# Mutations in a minibinder against Protein yippee-like

The target was Protein yippee-like, from Pentapetalae.

Target sequence: MAGVAGNQPLYICRNCKNPIALRSDLLSKAFIIGAKCSFSKIPFFRGKKGKSGPAYMFSHAMNIIAGQKEDRKLITGAYSVADIYCCNCGEILGWKYLRAYEMQQKSKEGKFIIETAKIAKEY

Starting binder sequence: NEEEEREMKSVALMAEKYSFQGYEPAEAYRIVAKDYKENAPNSFAYRFAKEAYEDAREWEEAQ

Predicted structure:
């Protein structure tokens, strides 16, 4: 079918328009909850320093550079990850799951989380 | 504390299951919060899920 491959939107780096991921590789539209939140009295969320934010999970990403492997505790479990950056402009985009230390999270290994604030759709 | 951490984890994993079914993030948390409201309205999990829903909705509305 002539339109199948040609109609898929591309997600590009918002900073420099570098192609990052295909719509066909999108696995989920997630909302990442920051770790180390306190709810003893006043609930709130933190993203990069305990703050939450929307992020998409992709099975594949292109034109990225992975940073150093590091252990990271997220609300959903413990992982080994590498932050990922746009290879053109260096903008940090999210992370790649390298290992999931809990069995119920193993399906995340090899997947990419990309913050929606860092990408835009291009048709 | 440990119980609160476990409850936060459970909420996040439940929302994640809905996200893999194609739900938008705010809707995923709305469903999770509704379940806790009906079954455990005074729980930390309900309050956490409700706040996650509201934060996700705020992000989506700002787009």
């Amino acid at each position: 079918m002539a339109g199948v491959a040609g109609n898929q939107p591309l997600y590009i780096c918002r900073n420099c328009k570098n192609p990052i991921a295909l719509r066909s590789d999108l696995l989920s539209k997630a909302f990442i909850i920051g770790a180390k939140c306190s709810f003893s009295k006043i609930p709130f969320f933190r993203g990069k320093k305990g703050k939450s934010g929307p992020a998409y999970m992709f099975s594949h990403a292109m034109n990225i550079i992975a940073g150093q492997k590091e252990d990271r505790k997220l609300i959903t479990g413990a992982y080994s990850v590498a932050d990922i950056y746009c290879c053109n402009c260096g903008e940090i985009l999210g992370w790649k799951y390298l290992r999931a230390y809990e069995m119920q999270q193993k399906s995340k290994e090899g997947k990419f989380i990309i913050e929606t604030a860092k990408i835009a759709k291009e048709y | 504390n440990e119980e609160e951490e476990r409850e936060m984890k459970s909420v996040a994993l439940m929302a994640e299951k809905y996200s893999f079914q194609g739900y938008e993030p705010a809707e995923a948390y709305r469903i999770v919060a509704k379940d806790y409201k009906e079954n455990a309205p005074n729980s930390f999990a309900y309050r956490f899920a409700k706040e996650a829903y509201e934060d996700a909705r705020e992000w989506e509305e700002a787009q």

All structures and outcomes here are computed predictions, not laboratory measurements.

## Y29F

The Y29F candidate was a poorer predicted binder than the starting design, which remained the reference. Binder Tyr29, in helix 2, had hydrogen-bonded to the backbone of target Phe31 and rested against Phe31 and Ile33. Phenylalanine lacks the hydroxyl and met target Ile32 instead, apparently an unfavorable exchange in this background.

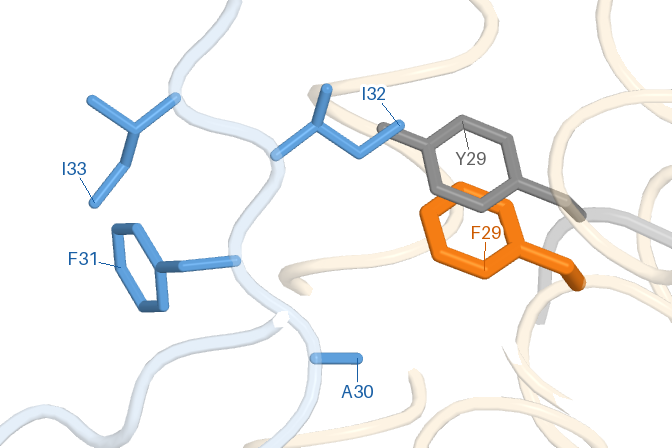
Y29F, with the old side chain in gray, the new one in orange, and target Ala30 to Ile33 in blue. Dashes in these pictures mark polar contacts in a single prediction; the description keeps to bonds found in a majority of the models.

## S19Y

S19Y was predicted to weaken binding greatly and was discarded. Binder Ser19, in helix 1, had formed a hydrogen bond to the backbone of target Lys29. With tyrosine, the binder could not be placed reliably, perhaps because the ring was too bulky for the site.

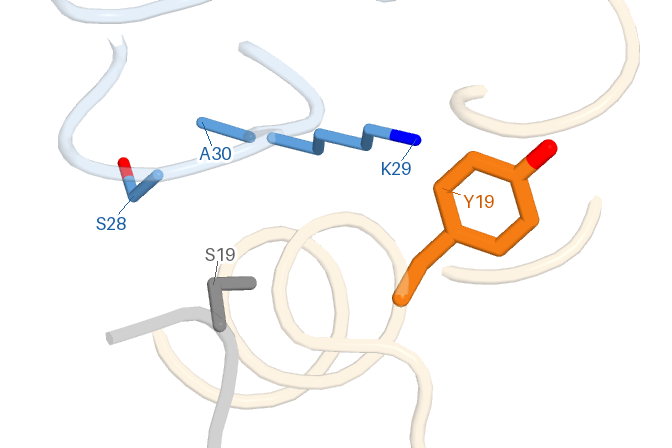
S19Y superimposed on the earlier pose, beside target Ser28, Lys29 and Ala30.

## S19L

S19L gave a better predicted binder and became the reference. Leucine traded the serine's hydrogen bond for packing against target Lys29 and Ala30, suggesting that a medium-sized nonpolar side chain suited this surface. The backbone of binder Gly22 also gained a hydrogen bond to target Lys29, although binder Phe20 lost target Leu27 and Met57, and binder Pro25 lost target Ala30.

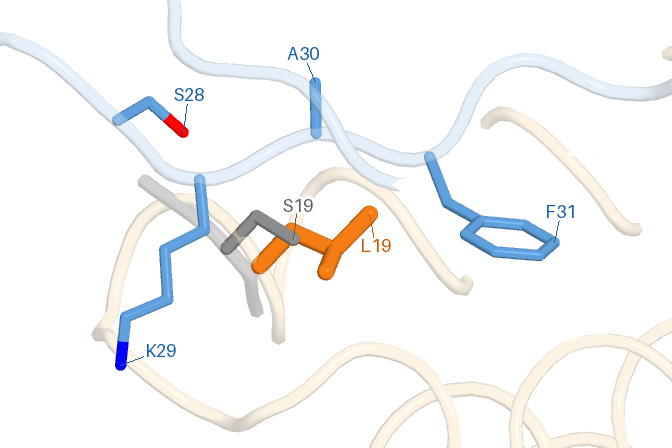
S19L beside target Ser28, Lys29, Ala30 and Phe31.

## A12G+E16R

Predicted affinity was much lower for A12G+E16R, and neither mutation was kept. In helix 1, binder Ala12 had grazed target Ile75 and Thr76, while Glu16 had formed a salt bridge with target Lys108. No dependable binding arrangement emerged. Arginine may have repelled the lysine, and glycine may have loosened the helix, but their effects could not be separated.

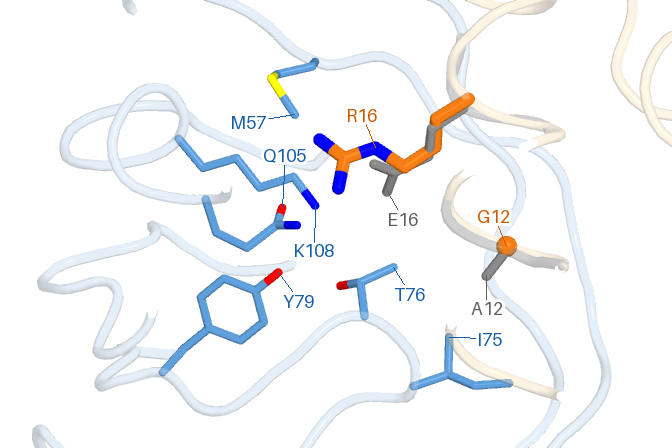
A12G+E16R overlaid on the earlier pose, with target Ile75, Thr76 and Lys108.

## L19N+F20L

L19N+F20L was predicted to destabilize the complex severely and was dropped. Binder Asn19 still lay against target Lys29 and Ala30 and added a hydrogen bond to the Lys29 backbone, while binder Leu20 kept contact with target Ser28. However, target Lys29 lost its hydrogen bond to binder Gly22 and its packing with binder Glu24. These modest changes did not fully explain so large a decline.

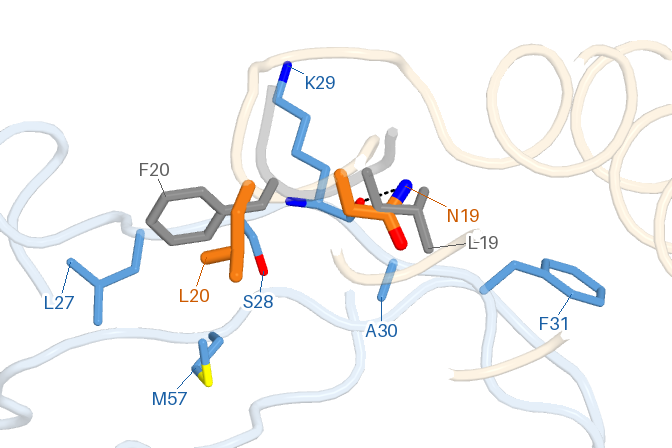
L19N+F20L with target Leu27 to Phe31 and Met57.

## A12V+A52V

A12V+A52V was predicted to strengthen binding, and both mutations joined S19L in the reference. Each alanine had only brushed the target. Binder Val12 now sat against target Ile75 and Thr76, and binder Val52, in helix 3, against target Phe31 and Ile33. The added methyl groups probably filled nonpolar gaps, though neither mutation was tested alone. Binder Leu19 also gained a backbone hydrogen bond to target Ser28, while binder Tyr29 loosened its contact with target Phe31.

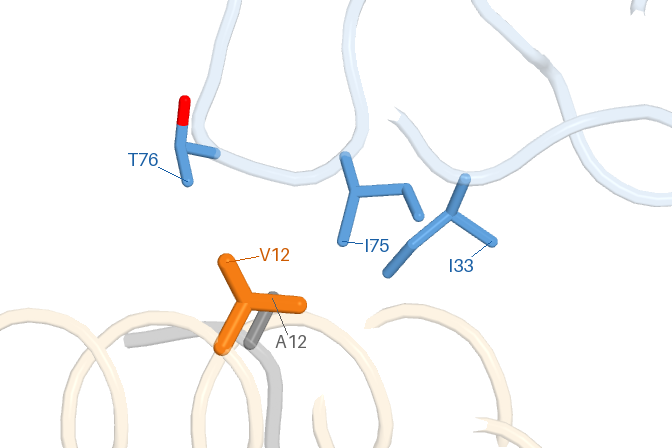
A12V near target Ile33, Ile75 and Thr76.

## K9R

K9R lowered predicted affinity and was not retained. Binder Lys9, in helix 1, had touched target Thr76 and formed a salt bridge with Glu102. Arginine kept the former contact but exchanged the salt bridge for a hydrogen bond to the backbone of target Ile75. Preserving the charge seemed insufficient without the geometry needed for the ion pair.

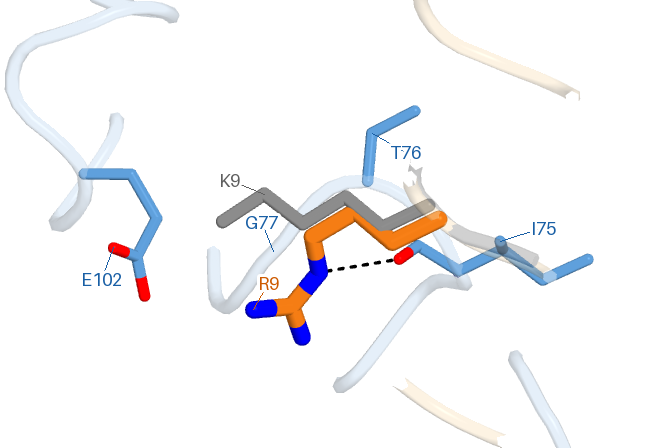
K9R with target Ile75, Thr76, Gly77 and Glu102.

## L19P

The L19P candidate was a poorer predicted binder, so leucine stayed. Binder Leu19 had contacted target Lys29 and hydrogen-bonded through its backbone to Ser28, whereas proline made no lasting contact. The binder shifted, gaining contacts such as its Glu16 with target Phe31, but its Pro25 and Val52 left that ring. Proline's tendency to distort helices may have caused the movement.

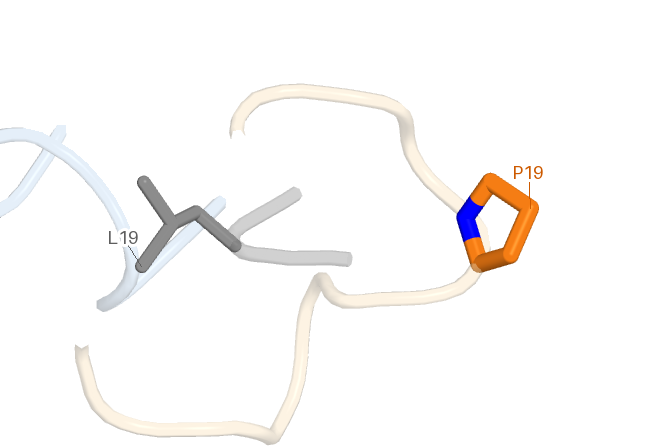
L19P, with the old binder superimposed on the new pose.

## Y23L

Y23L was predicted to weaken binding and was set aside. Binder Tyr23, in the loop after helix 1, had only skimmed target Lys29, and leucine made no persistent contact. Binder Leu19 also lost its interactions with target Ser28 and Lys29, so the tyrosine may have helped indirectly by shaping this turn.

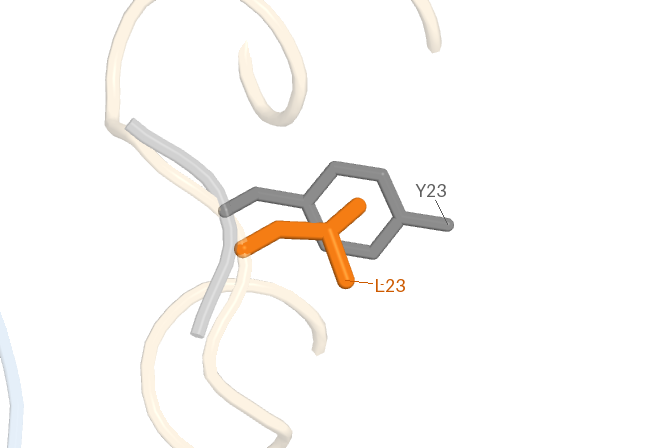
Close-up of Y23L in the binder.

## E51R+V52Q

E51R+V52Q produced a far poorer predicted binder, leaving the reference unchanged. Binder Glu51, in helix 3, had lain along target Cys37, Ser38 and Phe39, hydrogen-bonding to the serine's backbone and side chain. Arginine held none of these. Binder Gln52 retained target Ile33 but lost Phe31, and binder Phe48 lost target Phe39. A long cationic side chain, a polar amide on a hydrophobic patch, or both could have been responsible.

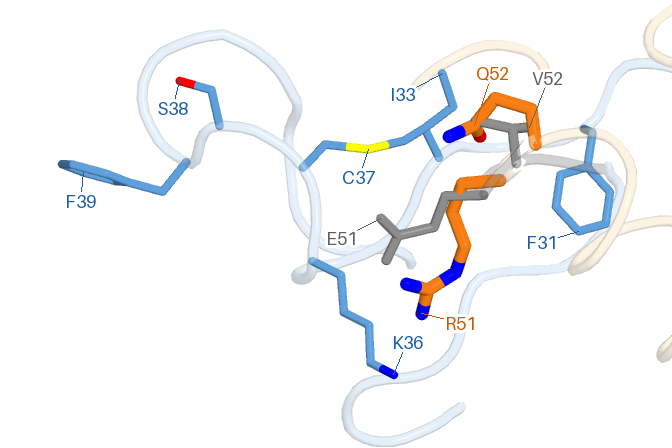
E51R+V52Q with target Phe31, Ile33 and Lys36 to Phe39.

## K17E+Y29F+E38K+D55E

Predicted affinity was higher for K17E+Y29F+E38K+D55E, and all four mutations entered the reference. Binder Asp55 had rested on target Phe31, whereas the longer glutamate reached target Ser52 to form a hydrogen bond. Binder Phe29 settled against target Phe31, which the tyrosine had by then only grazed. Binder positions 17 and 38 had no stable target contact before or after.

No single mutation could be credited. Y29F had been unfavorable alone, so either its surroundings now suited it or the other mutations outweighed its cost.

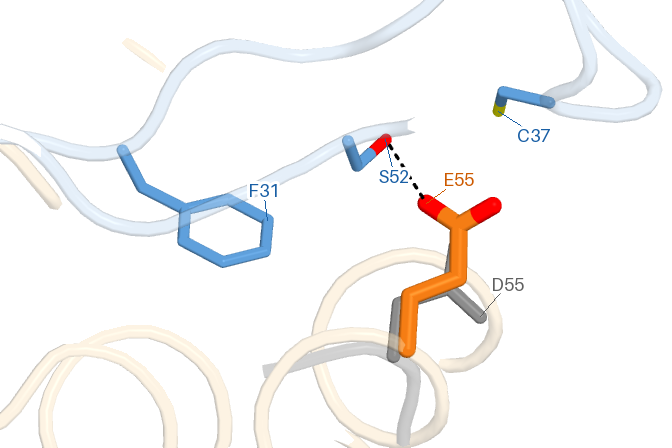
D55E with target Phe31, Cys37 and Ser52.

## E16K

E16K was predicted to destabilize the complex greatly and was rejected. It replaced the binder's acidic partner for target Lys108 with a like charge, and the binder no longer adopted a well-defined position. Together with the earlier candidate containing E16R, this suggested that a negative charge mattered here.

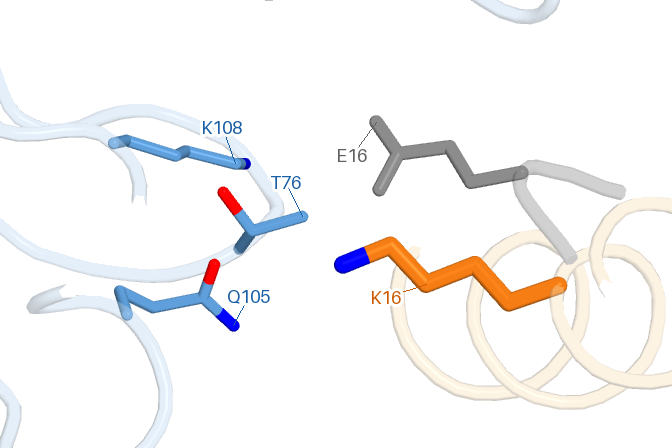
E16K near target Thr76, Gln105 and Lys108.

## G22L+R47I+F48G+E55W

G22L+R47I+F48G+E55W had lower predicted affinity and was not carried forward. In a shifted pose, binder Leu22 met target Leu26 to Ser28, and binder Trp55 met target Phe31, Phe45, Ser52 and Gly53, each replacing a hydrogen bond with packing. Binder Ile47 lost a marginal contact with target Phe39, while Gly48 gave up the phenylalanine's hold on target Ile33, Phe39 and Ile75. The salt bridge from binder Glu5 to target Lys73 also broke. The new packing apparently failed to offset these losses.

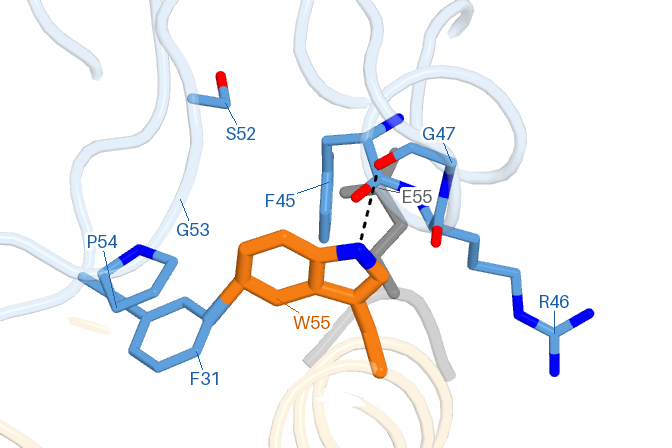
E55W with target residues including Phe31, Phe45, Ser52 and Gly53.

## L19D+E51L

L19D+E51L was predicted to weaken binding sharply and was discarded. Binder Leu19 had covered target Lys29 and Ala30, and binder Glu51 had engaged target Cys37 to Phe39, but the candidate yielded no trustworthy pose. Placing a charge at a packing site and removing the hydrogen bonds to target Ser38 were both possible causes.

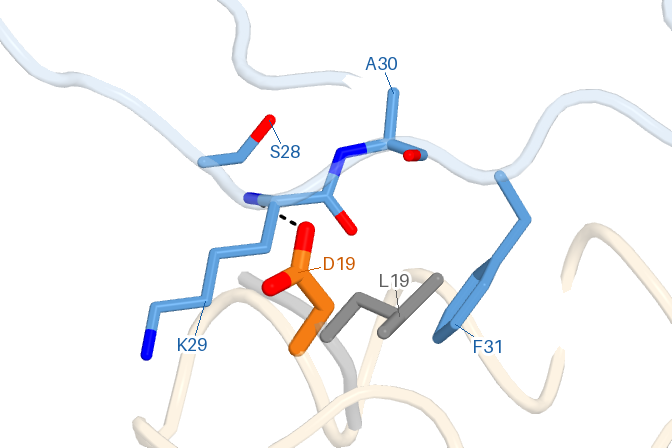
L19D beside target Ser28 to Phe31.

## V12A+Q21N+F29L+W59Y

The V12A+Q21N+F29L+W59Y candidate was a poorer predicted binder, and the reference stood. Binder Ala12 kept target Ile75 but lost Thr76, while binder position 21 remained without a stable contact. Binder Leu29 still touched target Phe31, and Tyr59 added target Gly53 to the tryptophan's contact with Pro54. Smaller side chains may have buried less surface, though no individual effect was isolated.

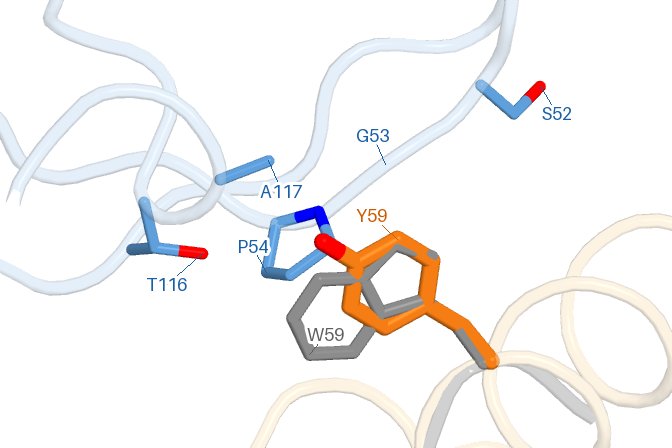
W59Y with target Ser52, Gly53, Pro54, Thr116 and Ala117.

## E51L

E51L alone left predicted affinity essentially unchanged, and the reference kept glutamate. Leucine lost the hydrogen bonds to target Ser38 but still lay against Cys37 and Phe39, suggesting that nonpolar packing could substitute for them. This also pointed to L19D as the main liability in L19D+E51L.

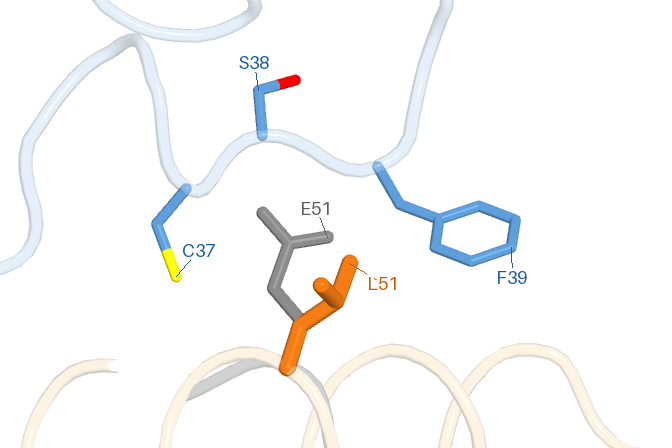
E51L beside target Cys37, Ser38 and Phe39.

## E5D+F44E+E51D+A56G

Predicted affinity fell steeply with E5D+F44E+E51D+A56G, which was not kept. In the reference, binder Glu5 had paired with target Lys73, Phe44 with target Phe39, Glu51 with target Cys37 to Phe39, and Ala56 with target Phe31. The candidate's placement was too uncertain to assign contacts. The shorter acids may have fallen short of their partners, while the other mutations removed nonpolar surface.

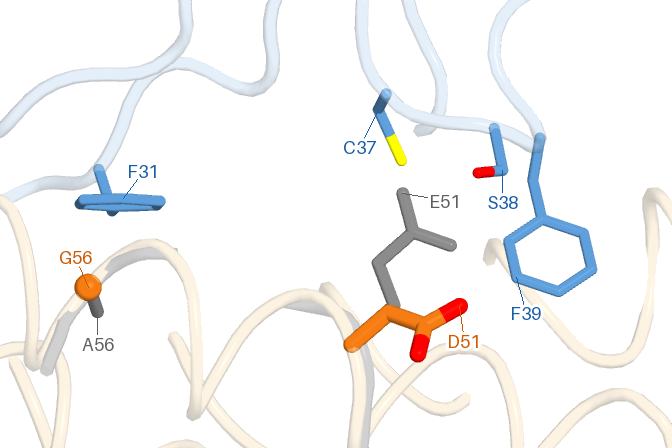
E51D+A56G overlaid on the earlier pose, with target Phe31 and Cys37 to Phe39.

## A56V

A56V gave a much poorer predicted binder, so alanine remained. Valine at this helix 3 position still touched target Phe31, but binder Phe29 and Val52 both lost contact with that ring. The branched side chain probably crowded a closely fitted site and held its neighbors away.

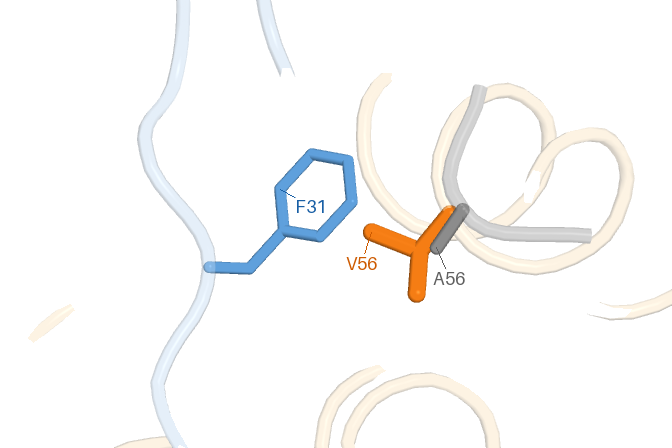
A56V beside target Phe31.

## A12V+K17E+S19L+Y29F+E38K+A52V+D55E

The best design overall was the reference established by K17E+Y29F+E38K+D55E, which also carried S19L and A12V+A52V. It was a far better predicted binder than the starting design, and its interface was modelled with confidence.

Final binder sequence: NEEEEREMKSVVLMAEEYLFQGYEPAEAFRIVAKDYKKNAPNSFAYRFAKEVYEEAREWEEAQ

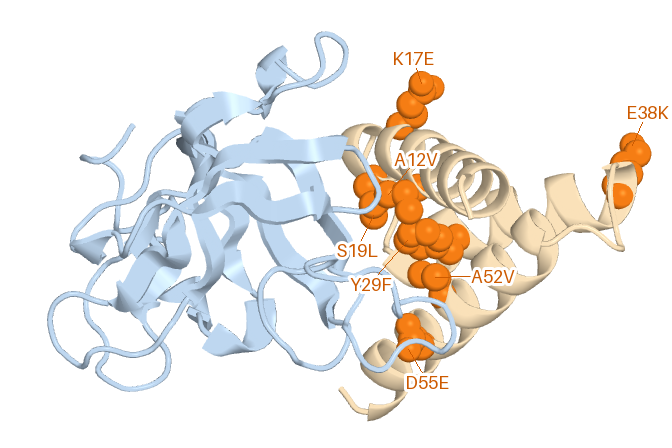
The final complex, with the target in pale blue, the binder in pale orange, and side chains that differ from the start as orange spheres.

## What the predictions favored

The predictions favored closely fitted nonpolar packing around target Phe31, Ile33, Phe39, Ile75 and Thr76. Binder Pro25, Phe29, Val52 and Ala56 surrounded target Phe31, binder Phe44 and Phe48 met target Phe39, and binder Val12 and Leu13 covered target Thr76. Size mattered locally: valines were favored as a pair at binder positions 12 and 52, whereas position 56 favored alanine. At binder position 19, facing target Lys29 and Ala30, leucine fared best.

Complementary charges accompanied this packing, with binder Glu16 opposite target Lys108, Lys9 opposite target Glu102, and Glu5 opposite target Lys73. Binder Glu55 hydrogen-bonded to target Ser52, and binder position 51 accepted either glutamate or leucine against target Cys37 and Phe39.

In the binder, the predictions argued against a positive charge at 16, arginine at 9, tyrosine, proline or probably aspartate at 19, leucine in place of Tyr23, and added bulk at 56. Removing the aromatic rings at 44 or 48 also appeared unfavorable, although that evidence came only from combined mutations.